Side-chain edits in a minibinder against a plant AAA-type ATPase domain

The surface covered by the starting binder lay along the N-terminal helix of the target, an ATPase AAA-type core domain-containing protein from Pentapetalae, where lysines bordered a strip of leucines. All structures described here, and all gains, losses and neutral effects, were computational estimates rather than measurements.

Target sequence: MALKSYLPYLLRRAKEIKEEKRVVRLHTVDYNGTDYWSSVVLNHPATFDTMAMEPETKKELIEDLDMFKIGLLHGRAWKRGYLFYRPPGTGKSSLVAAMANYLNFDVNNLDLREVQCNSDLRRLLIGSANRSLLVIEDIDCNVGLKNRENENDTTEDDKITLSGLLNFIDGLWSSCGDERIIVFTTNHKDRLDPALLRPGRMDVHIEMSYCTFSGFRVLASNYLNVDEHRLFKAIEDLFRRVKVTPAEVAGELMKSNNANVALEGLVKFLQNKEREVMTRS

Starting binder, 94 residues: SLAERSAARADELLRELVATVIANDSNDPRDPANRRAVARSTSLLREMIRLAPDISPDDRRDLLESWRQIKQFTVDVGLYQLAEVMYDAIEALQ

Folding the sequences together gives this model.
Amino acid sequence: MALKSYLPYLLRRAKEIKEEKRVVRLHTVDYNGTDYWSSVVLNHPATFDTMAMEPETKKELIEDLDMFKIGLLHGRAWKRGYLFYRPPGTGKSSLVAAMANYLNFDVNNLDLREVQCNSDLRRLLIGSANRSLLVIEDIDCNVGLKNRENENDTTEDDKITLSGLLNFIDGLWSSCGDERIIVFTTNHKDRLDPALLRPGRMDVHIEMSYCTFSGFRVLASNYLNVDEHRLFKAIEDLFRRVKVTPAEVAGELMKSNNANVALEGLVKFLQNKEREVMTRS
Amino acid sequence: SLAERSAARADELLRELVATVIANDSNDPRDPANRRAVARSTSLLREMIRLAPDISPDDRRDLLESWRQIKQFTVDVGLYQLAEVMYDAIEALQ
């Protein structure tokens, strides 16, 4: 059989096999790494099934990612920017992990505080893999670039500003024609320049709230296979007084296969959090 | 004939290229397995370019189409060093 007629099938099968074997990796800034990236296996178990998001928000996000996957299958360049906004310590990594696992994409976590100059930033952005989530954390903070100070006339063009970063990202998207998802995080959406929030830069805005009782019920069903329990009323009352993340709740529920033990542990955890808040006041 | 022998040789080299590309799981330029795959693929592509004047225009067009499919596969699975090699080879053969 001539290879010409067989090649499309062979390549399609090879692609399917590689995607089945693909392990999602987390890349972080490392100046000793390739193009200043180094990687480890992403060991975060989060999936959309385990996420305690409001059902309508989860559905809309999954539908948006499905449109991206359809574009990818047809060879269309597709670009999407997401803004996750939250108080500190509230589950952003879980949502990033769930998206990465859903798409089977690597994560490139770009902490701008680790970047020394514009040249390094450009190398990091260009060197990030196609078919990956590029995560840019804490974008509401002033973008600081550590200059390699010397007498050789470091110019203002070597400093990163928020506008400069977004212009560079816009240019990268235009020049690459690649399938890219960029995730921005902030704790203070209200501090962002409104131009950043326009479609084409930050297309989808998601608030990563503290766990609600509704979100807890999703987690209890997923981890313990229970939809009702005598402790649910106590847990509901505690959620009115204590702010905890879905990741913290999931962590407690994973400690035991026995629903009584796991839910009693969660009640204790929430009570301890309540005491911590009262002590600090 | 020379054209038939050259087309048969190009088909053999193309089969080796596909096998080399499919077997590679690494895009790390420091990984010896990736470096071997890139070097082997480059060598195979250069030999096919050298054969191209000796094959028919129809077979040359089919070869180019095969290379574009392989290039798209390398992009789709994230093997960007091999994708770059494929881009350069396609430019050279056109």

Binder helix 1 laid L14, R15, V18 and I22 along target L3, L7, L10, L11 and A14. From helix 3, F73 rested among target L11, A14, K15 and K18. Binder D62, D76 and D25 formed salt bridges with the bordering lysines. Each variant was made from the best design so far, termed the reference, and compared with it.

Following N27D and E84H, the binder was predicted to bind more tightly than the starting design. Neither original residue had made a steady contact. Loop residue D27 now formed a salt bridge with target R131, while H84 in helix 4 lay against target L73, H74 and G75 and hydrogen-bonded to the L73 backbone. Either edit could have supplied the gain, and both were carried forward.

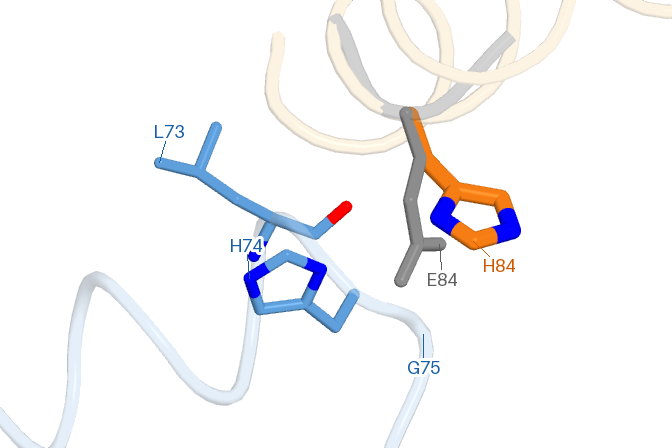
E84H beside target L73, H74 and G75, with the old binder laid onto the new pose, the old side chain gray, the new one orange and target residues blue. Each close-up shows one of several predicted models, with close polar atoms joined by dashes; the description keeps to bonds found in a majority of the models.

Computationally, the binder carrying D11E and Q69L bound comparably to the reference. In helix 1, D11 had touched only target M1, whereas the longer glutamate also hydrogen-bonded to the backbone of A2 and L3. In helix 3, L69 kept the contact with target L7 and added P8. Binder Y80 and H84 lost some packing, possibly offsetting these additions, and neither edit was kept.

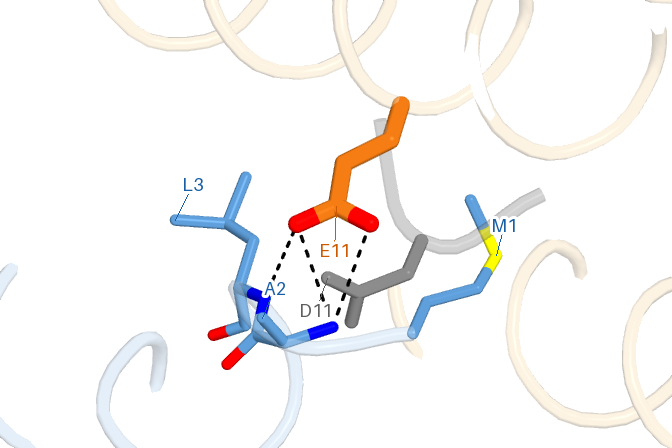
D11E beside target M1, A2 and L3.

For R15Q with Y87F, predicted binding was equivalent to the reference, which was retained. Glutamine at position 15 lay against target L3 as arginine had, suggesting that this contact needed no charge. In helix 4, F87 lost the tyrosine's contact with target L73 at no evident cost.

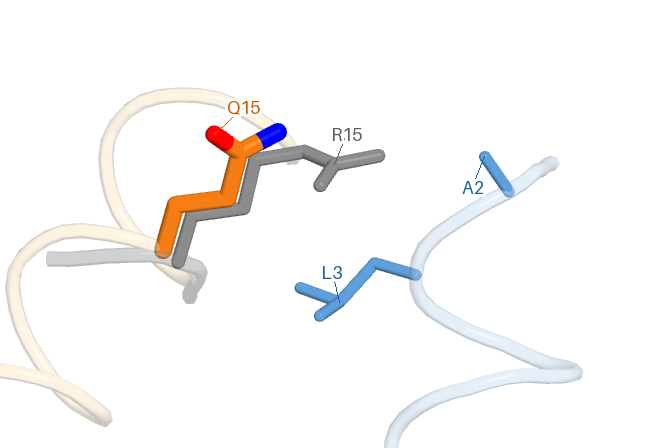
R15Q with target A2 and L3.

The modelled grip of the A10L and S66L variant neither tightened nor loosened. In helix 3, S66 had only grazed target L7, whereas leucine reached M1, K4 and L7. Binder position 10, previously out of contact, just brushed target M1. Binder R15 and H84 meanwhile lost packing, so contacts may simply have been traded. The edits were dropped.

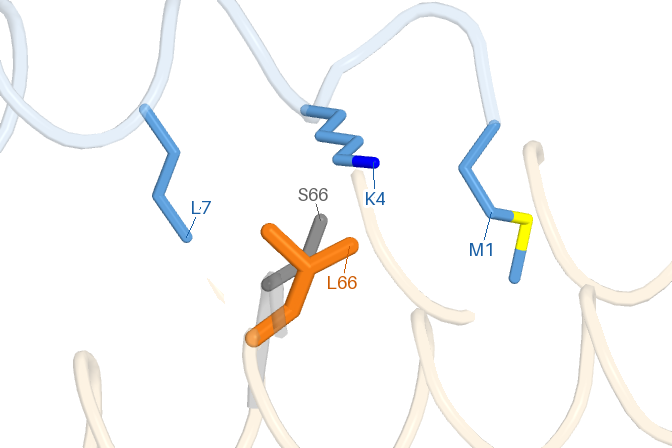
S66L near target M1, K4 and L7.

The computed effect of V75F was favorable for binding. Valine at this helix 3 position had touched only target L73, while phenylalanine spanned K69 and L73. The larger ring probably covered the leucine and the aliphatic stem of the lysine more fully. Binder K71 also gained contact with target L73, and binder V77 and Y80 formed hydrogen bonds with target N104 and L103, respectively. This variant became the reference.

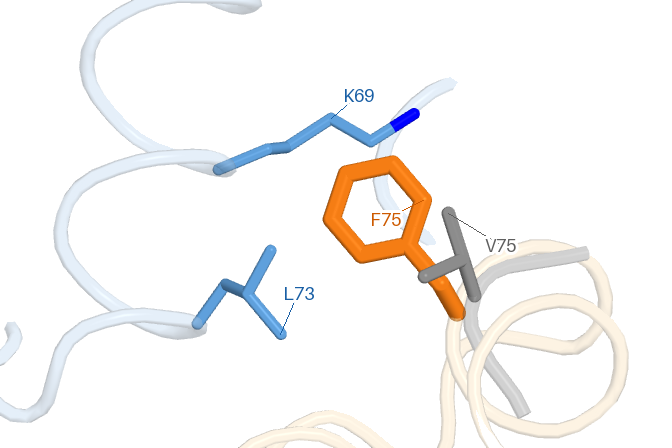
V75F with target K69 and L73.

The binder with Q81S and D88R was predicted to outbind the reference. In helix 4, Q81 had only skimmed target R131, whereas the shorter serine hydrogen-bonded to it, and binder P29 settled against the same arginine. Position 88 made no steady contact before or after, but a longer-range effect of its charge reversal could not be excluded. Both edits were carried forward.

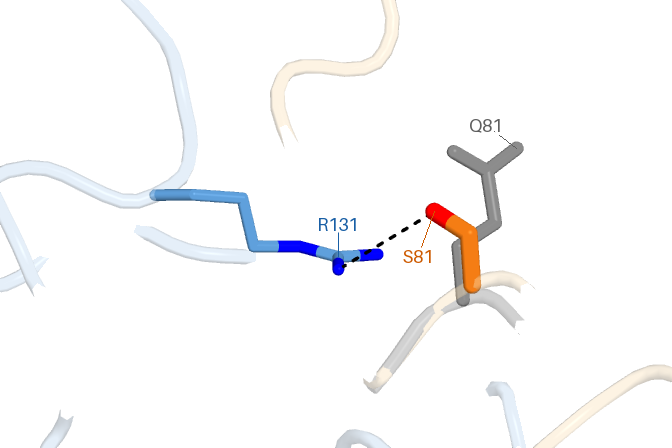
Q81S beside target R131.

Following F75M and H84Q, the binder was expected to bind about as tightly as the reference. Methionine still covered target K69 and L73, suggesting that a long nonpolar chain could stand in for the ring. Q84 exchanged the histidine's hydrogen bonds to the target backbone at L73 and G75 for one at L72. The reference stood.

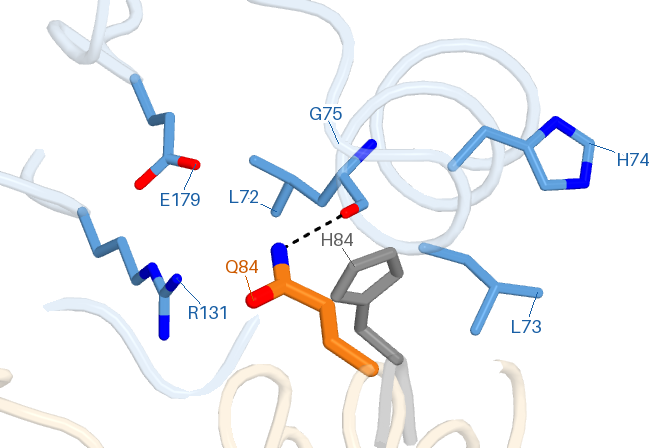
H84Q with target L72, L73, H74, G75, R131 and E179.

Computationally, the binder carrying D25E bound far less favorably than the reference, and it was discarded. The loop aspartate had formed a salt bridge with target K18, but glutamate only grazed K18 and K21. The binder shifted on the target, and its Y80 lost the hydrogen bond to target L103. Since charge was conserved, the extra methylene probably spoiled the fit.

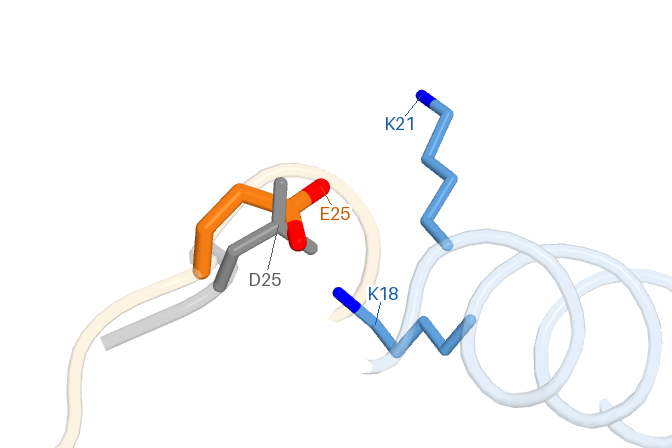
D25E near target K18 and K21.

For L14E with F73L, predicted binding was worse, and the reference was retained. F73 had contacted target L11, A14, K15 and K18, whereas leucine reached only K15. E14 still touched target L3 but placed a carboxylate against a nonpolar side chain. Either change could have weakened packing along the target's N-terminal helix.

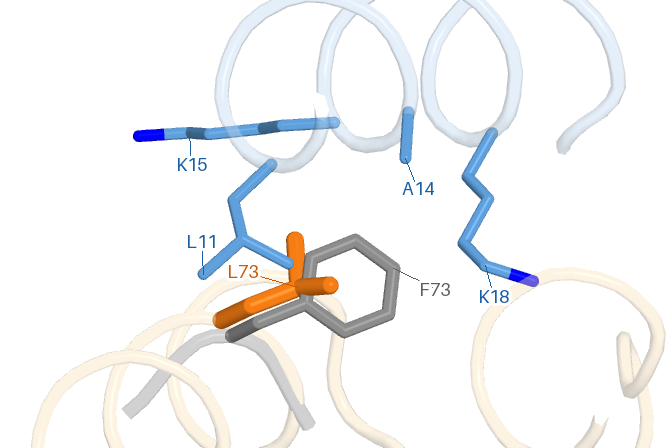
F73L with target L11, A14, K15 and K18.

The modelled grip of the D25N and Q69E variant was about unchanged, and neither edit was kept. N25 replaced the salt bridge to target K18 with a hydrogen bond, while E69 gave up firm packing on target L7 for glancing contacts. Set beside D25E, this suggested that length mattered more than charge at position 25.

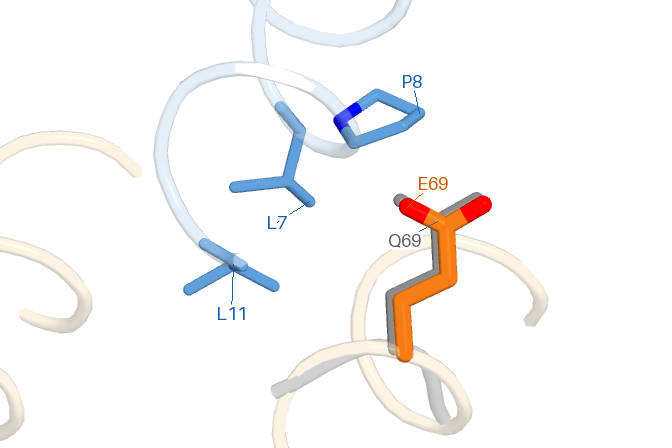
Q69E near target L7, P8 and L11.

The computed effect of L14A with F75K was strongly unfavorable, and the pair was dropped. Alanine no longer reached target L3, and lysine left the K69 and L73 patch that phenylalanine had covered, perhaps repelled by target K69. The binder shifted, and its loop lost contacts with target R131 and S128. Two hydrophobic contacts had been removed together, so their contributions could not be separated.

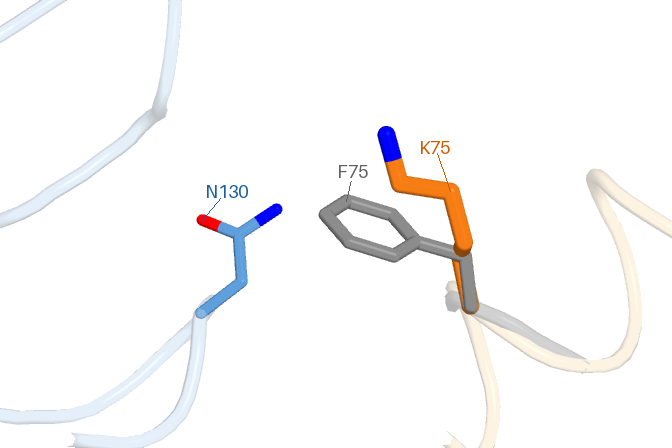
F75K with target N130, the old binder laid onto the new pose.

The binder with D11E and F75V was predicted to underperform the reference and was set aside. E11 again added hydrogen bonds to the backbone of target A2 and L3, but valine lost target K69 and scarcely reached L73. The smaller side chain at position 75 was the likelier cause, since V75F alone had been favorable.

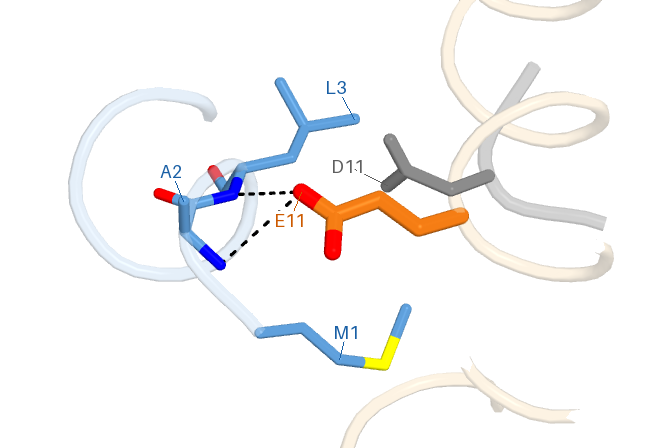
D11E with target M1, A2 and L3.

Following A7L and A10R, the binder was expected to bind about as tightly as the reference, which stayed in place. Of these helix 1 alanines, only A10 had brushed target M1, and neither replacement made a steady contact. Both positions apparently lay outside the working interface.

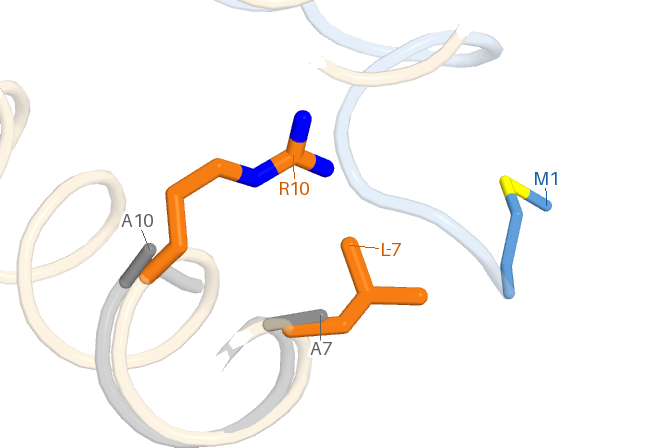
A10R and A7L with target M1.

Computationally, the binder carrying R30N and K71Y bound far less favorably than the reference. Loop residue R30 had hydrogen-bonded to the backbone of target S128, whereas the shorter asparagine only grazed N130. Y71 lay against target L73 as lysine had, but binder H84 moved from target G75 toward L73 and H74. Lost reach at position 30 or added bulk at 71 could have been responsible, and neither edit was kept.

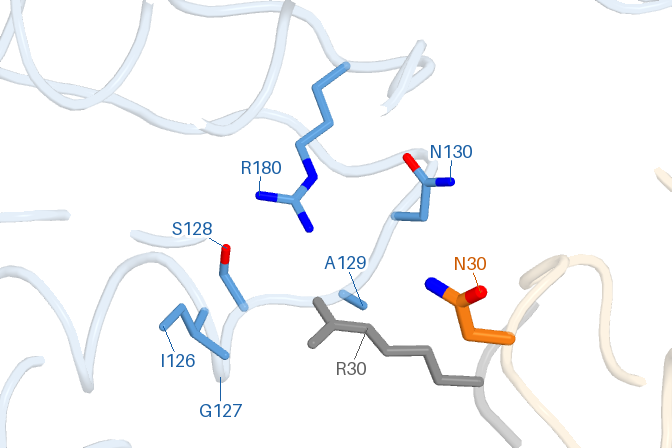
R30N with target I126 through N130 and R180.

For R30N with Y80S, predicted binding was far worse, and the reference stood. The bond to target S128 was again lost. In helix 4, Y80 had nestled against target K69, L72 and F105 and hydrogen-bonded to the L103 backbone. Serine did neither, and the binder shifted. R30N was common to two large losses but was not tested alone, and removing the tyrosine ring was also a plausible cause.

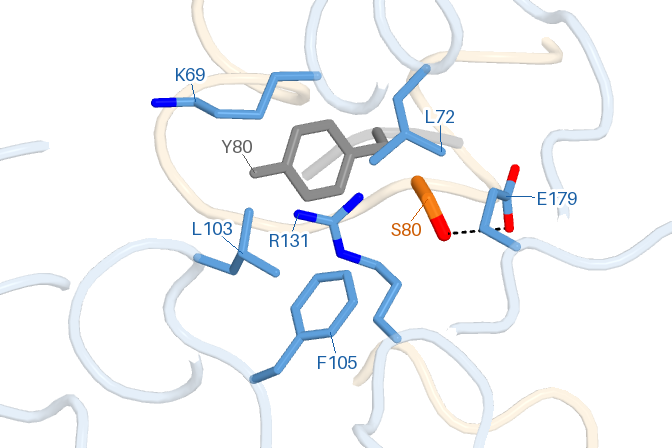
Y80S with target K69, L72, L103, F105, R131 and E179.

The modelled grip of the K71Y and F73N variant loosened greatly, and it was discarded. The binder could not be placed reliably on the target, so no new contacts were available to explain the result. A small polar asparagine would be unlikely to replace the ring's packing among target L11, A14, K15 and K18, although K71Y, at the contact with target L73, may also have contributed.

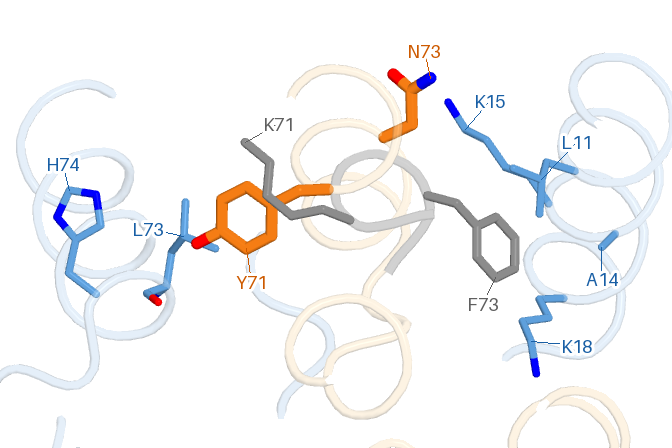
F73N and K71Y laid onto the earlier design's pose, with target L11, A14, K15, K18, L73 and H74.

The best design overall carried N27D, V75F, Q81S, E84H and D88R. It was predicted to bind far better than the starting design, with a confidently modelled interface.

Final binder: SLAERSAARADELLRELVATVIANDSDDPRDPANRRAVARSTSLLREMIRLAPDISPDDRRDLLESWRQIKQFTFDVGLYSLAHVMYRAIEALQ

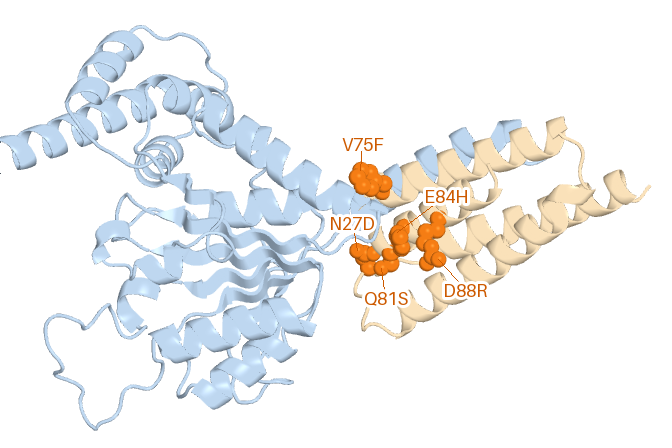
The final complex, with the target pale blue, the binder pale orange and side chains that differ from the start as orange spheres.

The predictions favored a binder that held the target's N-terminal helix together with its neighboring surfaces. Along that helix, they favored nonpolar side chains at binder positions 14, 18 and 22 and an aromatic ring at 73, flanked by D62 and D76 against target lysines and a short aspartate or asparagine at 25 against target K18. Around target K69 and L73, they favored a large nonpolar residue at binder position 75, tyrosine at 80 and a side chain at 84 able to hydrogen-bond to backbone. The target loop from S128 to R131 was best met by polar partners, namely binder D27, R30 and S81, although none was tested in isolation.

The predictions disfavored lengthening position 25 and, on the evidence of paired edits, shrinking the rings at 73, 75 or 80, shortening R30, placing tyrosine at 71, shrinking L14, or putting a charge at 14 or 75. Added contacts near the target's extreme N-terminus brought no evident gain in predicted binding.